Mutational analysis of a nanobody designed against a Clostridium phage-related protein

Target, a phage-related protein from Clostridium: MSEIKDLRQEGVKTNIGGKEVNLYFDLNDLCDLEEEYGDATKALEAIRSIKGARHCLWIAMRKANEEITEKEVGALIPSSDFTPVTSNLAKALWGSLPEQKNEGTKENK

Starting nanobody (VHH, 118 residues): EVQLVESGGGLVQPGGSLRLSCTASGMSLTIYNAGWYRQAPGNQRELAATIDFLFETKYADSVKGRFTISRDKNTVYLQMNSLKPEDTAVYYCHLQLVKTGPPRQSYWGQGTQVTVSS

Predicted structure:
């Protein structure tokens, strides 16, 4: 049997706690990031710090486990996994942000 | 240390229902994988149901559609409906800390007897 077209957002798969987790940020997550950082794109900068990466990872994961805390998310990530997990987190956040106008200043305004 | 308290077993007629609980006193189970196993006399302990830290569940074929595993922050539940004499066993709660390296901490409860008989 084939499935009806899957309209769910495709995320970035990463291994966390021995399970393949699909990381993505939905609109509510982006709203929360905007409230926290002023601009959801600033979360890309925040992920470069250890605390910021843990916080953004928690935002992505709490949809799958609403009772998980930031410290518990941190306990799932050994130091050897920090770089691959944060790389995938950044990809997931970038893929979830609204498209930006990447064109420079146009000559005719 | 984690201290597990199992409850909810007992004697019930065929077709009846029981709800098992496994509580870790004063401790969050949020980053544990959990399960219920059972052992009838003369048999090996077998899996009945599991629920992981992402709330994904698995069931033995013999209990699918009749048993439901669930969890909250401190407790793992097993709702057992349409019970049969074949379900008679000691039911054990099992917790495994989600961790990417050794040692892997795992805990078993003491067991609670379920007896399904007329």
């Amino acid at each position: 049997m084939s499935e009806i077209k899957d309209l769910r957002q495709e995320g970035v798969k990463t291994n966390i706690g021995g399970k393949e987790v699909n990381l993505y940020f939905d609109l509510n997550d982006l709203c929360d990031l905007e409230e926290e950082y002023g601009d959801a794109t600033k979360a890309l900068e925040a992920i470069r710090s250890i605390k910021g990466a843990r916080h953004c990872l928690w935002i992505a994961m709490r949809k799958a486990n609403e009772e998980i805390t930031e410290k518990e998310v941190g306990a799932l990530i050994p130091s050897s996994d920090f770089t691959p997990v944060t790389s995938n987190l950044a990809k997931a956040l970038w893929g979830s942000l609204p498209e930006q106008k990447n064109e420079g200043t146009k000559e005719n305004k | 240390e984690v201290q597990l308290v199992e409850s909810g077993g007992g004697l019930v007629q065929p077709g009846g229902s029981l709800r098992l609980s496994c509580t870790a006193s004063g401790m969050s189970l949020t980053i544990y994988n959990a399960g219920w196993y059972r052992q009838a006399p003369g048999n090996q302990r077998e899996l009945a149901a599991t629920i992981d830290f992402l709330f994904e569940t698995k069931y033995a074929d013999s209990v699918k559609g009749r048993f439901t595993i669930s969890r909250d922050k401190n407790t793992v539940y097993l709702q057992m409906n349409s019970l049969k004499p074949e379900d008679t066993a000691v039911y054990y709660c099992h917790l495994q800390l989600v961790k990417t390296g050794p040692p892997r901490q795992s805990y078993w409860g003491q067991g609670t007897q379920v007896t399904v008989s007329s």

The site comprised the target's I16–V21 segment, where G17 and G18 form a turn between strands, and the helices and loops from M61 to D81. In the starting model, binder CDR1 lay against target N65, I68, E72 and L76. In CDR2, D52 and E56 formed salt bridges with target K19, while F53 sat among target G17, K19 and L76. CDR3 reached target G17, L76 and P78.

All structures and effects on binding were computed by a predictive model, not measured. Residues were numbered sequentially along each chain, without an antibody numbering scheme. Each trial was built on and compared with the reference, the best design up to that point.

Trial 1. D52L+V98L was computed to be strongly unfavorable, and the starting design remained the reference. Binder D52 had paired with target K19, and V98 had rested against target G17 and L76. The variant could not be placed reliably on the target. Removing the carboxylate beside the lysine was a plausible cause, although its effect could not be separated from that of the larger side chain at 98.

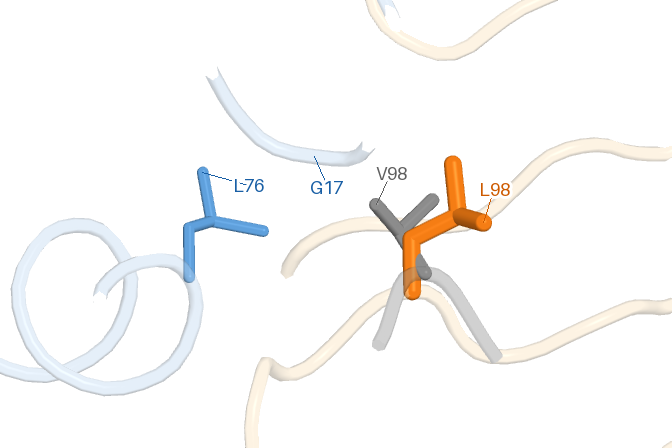
V98L near target G17 and L76, with the variant overlaid on the earlier pose (old side chain gray, new side chain orange, target residues blue). The close-ups each come from a single predicted structure, whose polar contacts are dashed; the discussion ignores those that don't recur across predictions.

Trial 2. F53Y+P102Y was computed to be favorable and became the reference. Y53 kept the phenylalanine's packing against target G17, K19 and L76 and its backbone hydrogen bond to N65, while the added hydroxyl bonded to the backbone of target I16. Position 102 in CDR3 made no consistent target contact before or after. The contacts therefore pointed to Y53, but neither mutation was tested alone.

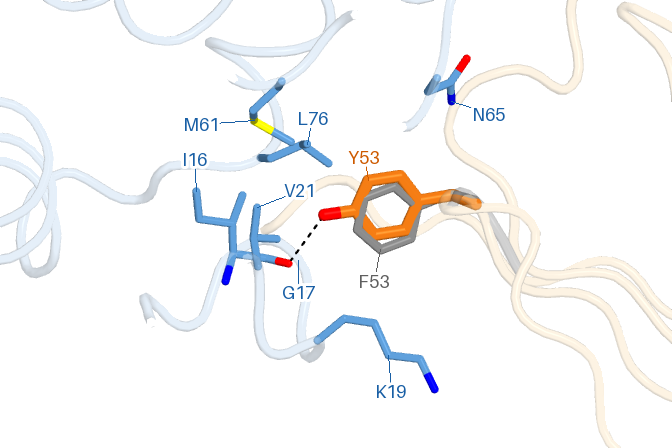
F53Y among target I16, G17, K19, V21, M61, N65 and L76.

Trial 3. K99Y, in CDR3, was computed to be favorable and was carried forward. The lysine had touched target A75, whereas the tyrosine lay against G17 and formed a main-chain hydrogen bond with it. A glycine turn leaves its backbone exposed, which may suit a flat ring. Elsewhere, binder E56 regained its starting salt bridge to K19, and T100 shifted from target P78 to L76. Binder I31 lost contact with E72, as did V98 with L76.

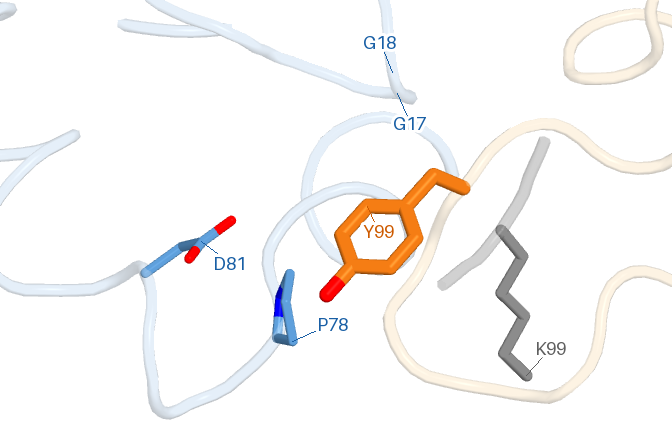
K99Y near target G17, G18, P78 and D81, with the old binder overlaid on the new pose.

Trial 4. For I31L+F55I, the computed effect was favorable, and both mutations were retained. In CDR1, L31 contacted target E72 and L76, where isoleucine had met I68 and L76. In CDR2, I55 preserved the contact with target N65. Binder Y53 now reached I68 and L54 reached A64, although T30 lost its backbone hydrogen bond to N65. The pair may have let neighboring nonpolar groups settle more closely against the target.

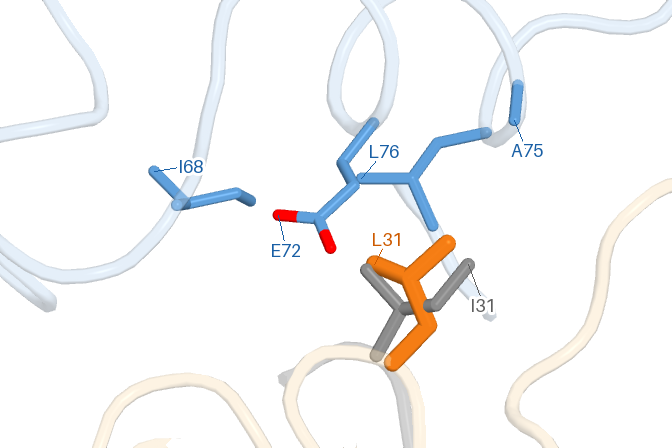
I31L beside target I68, E72, A75 and L76.

Trial 5. T30N+E56D was computed to be unfavorable and was not kept. N30 retained the threonine's packing against target I68 and E72 and added hydrogen bonds to N65, E72 and the E67 backbone. The shorter D56 still paired with target K19. These contacts did not explain the result, but they showed that extra modelled hydrogen bonds need not improve a design.

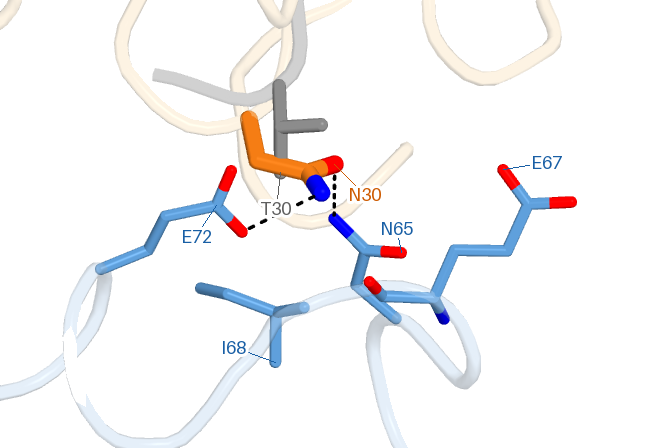
T30N beside target N65, E67, I68 and E72.

Trial 6. T30K had a strongly unfavorable computed effect, leaving the reference unchanged. Packing against target I68 and E72 gave way to a backbone hydrogen bond to E72, with no salt bridge despite the opposite charges. Binder Y53 lost contact with M61 and I68, and Y99 lost its bond to G17, while L31 gained I68 and T100 gained P78. The long lysine may have disturbed the seating of all three loops.

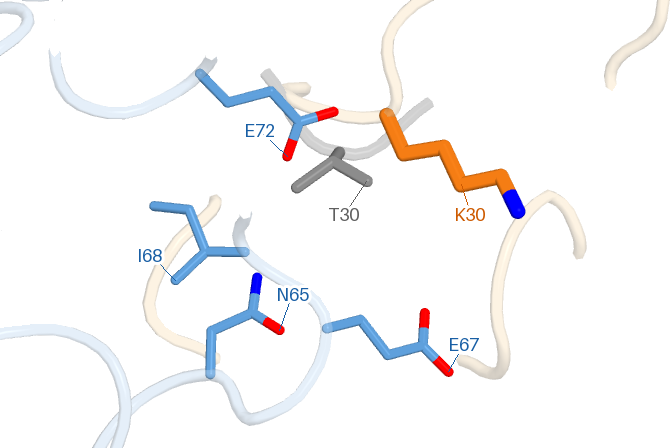
T30K beside target N65, E67, I68 and E72.

Trial 7. Y53Q was computed to be strongly unfavorable and was discarded. In the reference, Y53 touched target G17, K19, M61, I68 and L76 and hydrogen-bonded to I16 and N65, linking both parts of the site. With glutamine, no dependable binding mode emerged. Its amide can form hydrogen bonds but probably could not replace the broad packing surface of the ring.

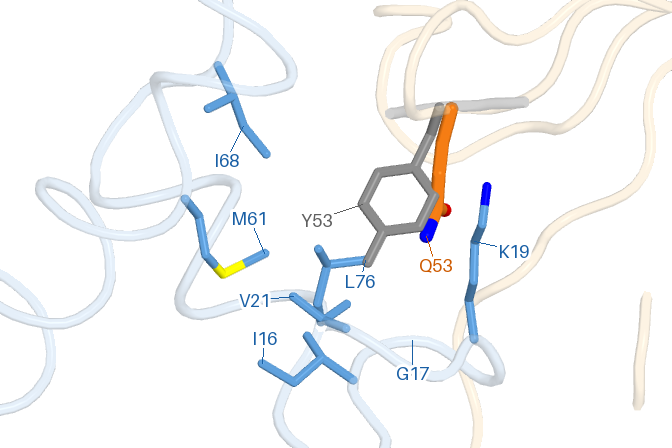
Y53Q among target I16, G17, K19, V21, M61, I68 and L76.

Trial 8. With Y53L, the computed outcome was strongly unfavorable, and tyrosine was retained. The binder's placement became uncertain, so no new contacts could be assigned. Leucine is nonpolar but shorter, branched and without a hydroxyl to offer target I16, which suggested that hydrophobicity alone was insufficient here.

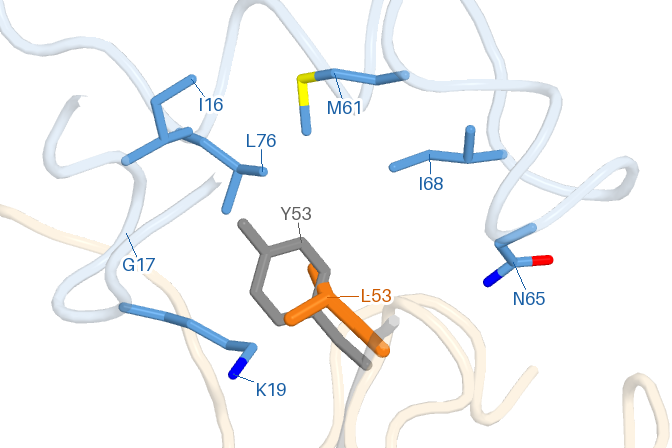
Y53L among target I16, G17, K19, M61, N65, I68 and L76.

Trial 9. G101V, in CDR3, was computed to be favorable and entered the reference. Glycine had only grazed target P78. Valine packed against A75 and P78 and made a main-chain hydrogen bond with A75, while binder Y99 gave up its bond to G17. The branched side chain probably covered this small nonpolar patch and may also have restrained a flexible loop.

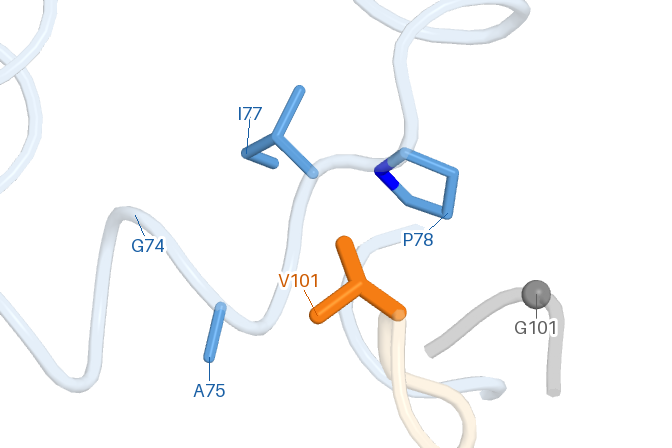
G101V near target G74, A75, I77 and P78, with the old binder overlaid on the new pose.

Trial 10. Y53R+L54F was computed to be highly unfavorable and was dropped. Binder Y53 had occupied the space bounded by target G17, K19, M61 and L76, with L54 against K19 and A64. The variant had no well-defined position on the target. A positive charge in these largely nonpolar surroundings, next to K19, was a likely liability, though the bulkier F54 may have contributed.

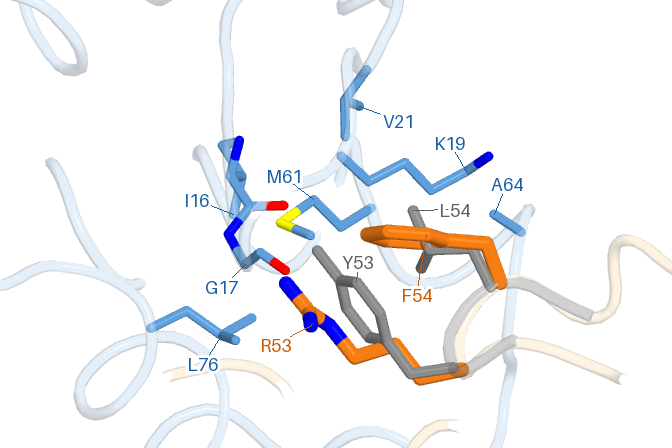
Y53R+L54F near target I16, G17, K19, M61, A64 and L76, with the variant overlaid on the earlier pose.

Trial 11. Y99H was computed to be essentially neutral, so the reference kept Y99. Tyrosine had contacted target G17 and P78. Histidine lost P78 but stayed against G17 and restored the main-chain hydrogen bond there. A smaller flat ring appeared adequate at this turn.

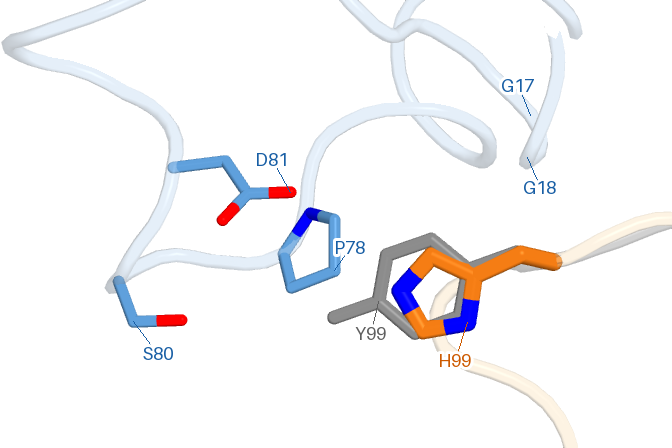
Y99H near target G17, G18, P78, S80 and D81.

Trial 12. Y53H+I55R gave a strongly unfavorable computed result and was not adopted. No reliable complex was predicted once binder Y53 and I55, which had lain against target N65, were replaced. Histidine may have been too short and polar to reproduce the tyrosine's packing and its bond to target I16, but the arginine's share was unresolved.

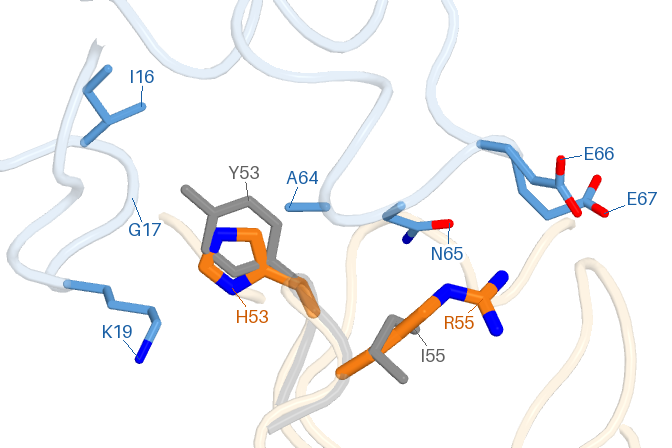
Y53H+I55R near target I16, G17, K19, A64, N65 and E67, with the variant overlaid on the earlier pose.

Trial 13. Y99L+V101T was computed to be unfavorable, and the reference stood. Position 99 moved from target G17 and P78 to A75 and L76. T101 still touched P78 but lost the packing and hydrogen bond at A75, and binder S28 lost its bond to target E72. Removing the ring, exchanging a valine methyl for a hydroxyl, or both could have been responsible.

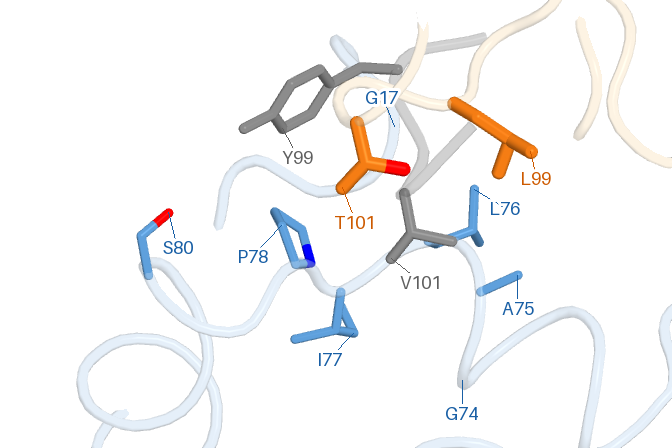
Y99L+V101T near target G17, A75, L76 and P78.

Trial 14. For Y99R, the computed effect was strongly unfavorable, and the mutation was rejected. Arginine only brushed target G17 and G18, where tyrosine had rested on G17 and P78. Binder V101 also lost its packing and hydrogen bond at A75, although V98 gained L76. Together with the earlier lysine, this suggested that long, flexible cations fitted position 99 poorly.

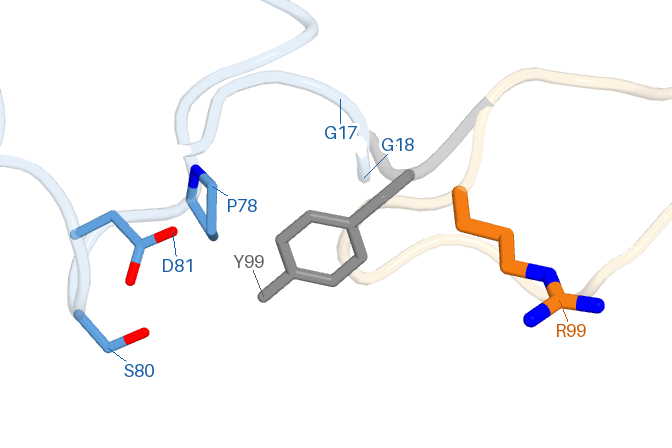
Y99R near target G17, G18, P78, S80 and D81.

Trial 15. Y53E was computed to be highly unfavorable and was set aside. The model found no convincing arrangement of the complex, even though target K19 offered a potential charge partner. Glutamate probably forfeited the ring's packing against target M61 and L76 while bringing a charge that is costly to remove from water.

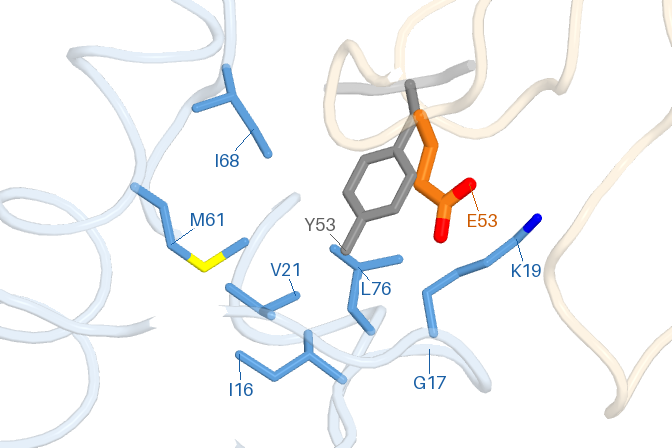
Y53E among target I16, G17, K19, V21, M61, I68 and L76.

Trial 16. Y99F+V101A had a strongly unfavorable computed effect and did not replace the reference. F99 stayed against target G17 but lost P78. A101 made only glancing contact with A75 and P78 and lacked the valine's main-chain hydrogen bond. Shortening residue 101 seemed the likelier cause, but loss of the hydroxyl at 99 was not tested separately.

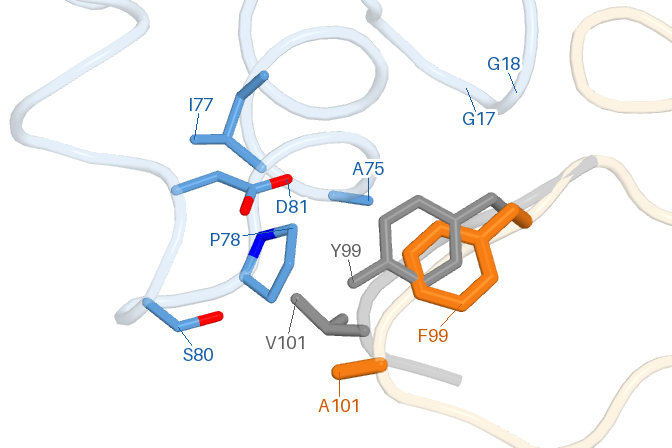
Y99F+V101A near target G17, G18, A75, P78 and D81.

Trial 17. V101P was computed to be strongly unfavorable, and valine was kept. Proline maintained contact with target P78 but neither packed against A75 nor hydrogen-bonded to it. Its ring restricts the backbone and removes the amide hydrogen, either of which could have prevented the arrangement seen with valine.

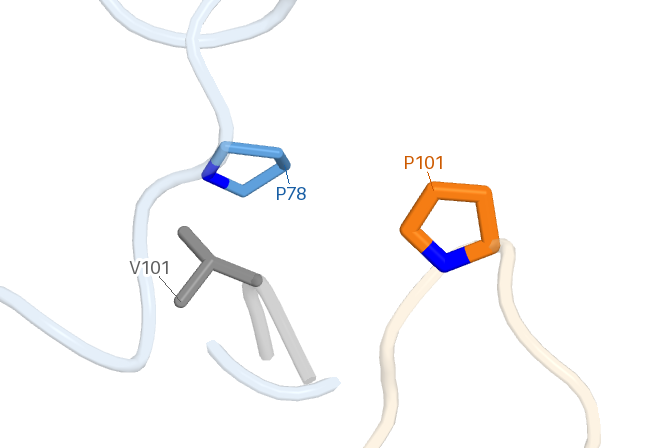
V101P beside target P78, with the old binder overlaid on the new pose.

The best design overall was that of trial 9, carrying I31L+F53Y+F55I+K99Y+G101V+P102Y. It was computed to be far more favorable than the start, and its interface was predicted with confidence.

Final sequence: EVQLVESGGGLVQPGGSLRLSCTASGMSLTLYNAGWYRQAPGNQRELAATIDYLIETKYADSVKGRFTISRDKNTVYLQMNSLKPEDTAVYYCHLQLVYTVYPRQSYWGQGTQVTVSS

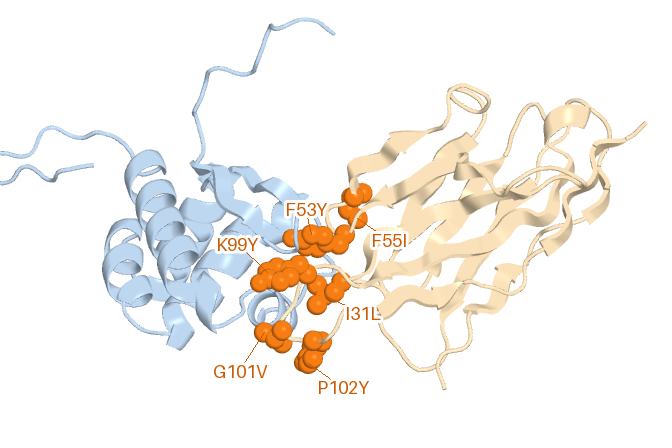
The final complex, with the target pale blue, the binder pale orange and side chains that differ from the start as orange spheres.

Against this target, the predictions favored a tyrosine at binder position 53, with its ring among target G17, K19, M61 and L76 and its hydroxyl bonded to the I16 backbone. Phenylalanine also supported a defined complex. In CDR3, they favored a flat ring at 99, either tyrosine or histidine, against target G17, and a nonpolar, branched valine at 101 against A75 and P78. Around these, the best model had acidic D52 and E56 paired with target K19, a small polar S28 bonded to E72, and a compact T30 against I68 and E72. Aliphatic L31, L54 and I55 met target L76, A64 and N65, respectively, although their individual contributions were not isolated.

The predictions disfavored glutamine, leucine or glutamate at 53, lysine at 30, long cationic side chains at 99, and glycine or proline at 101. Evidence against removing the acid at 52, against arginine or histidine at 53, and against alanine or threonine at 101 came only from paired mutations. Overall, they favored side chains shaped to pack closely against this site, and a nearby opposite charge did not make up for lost packing.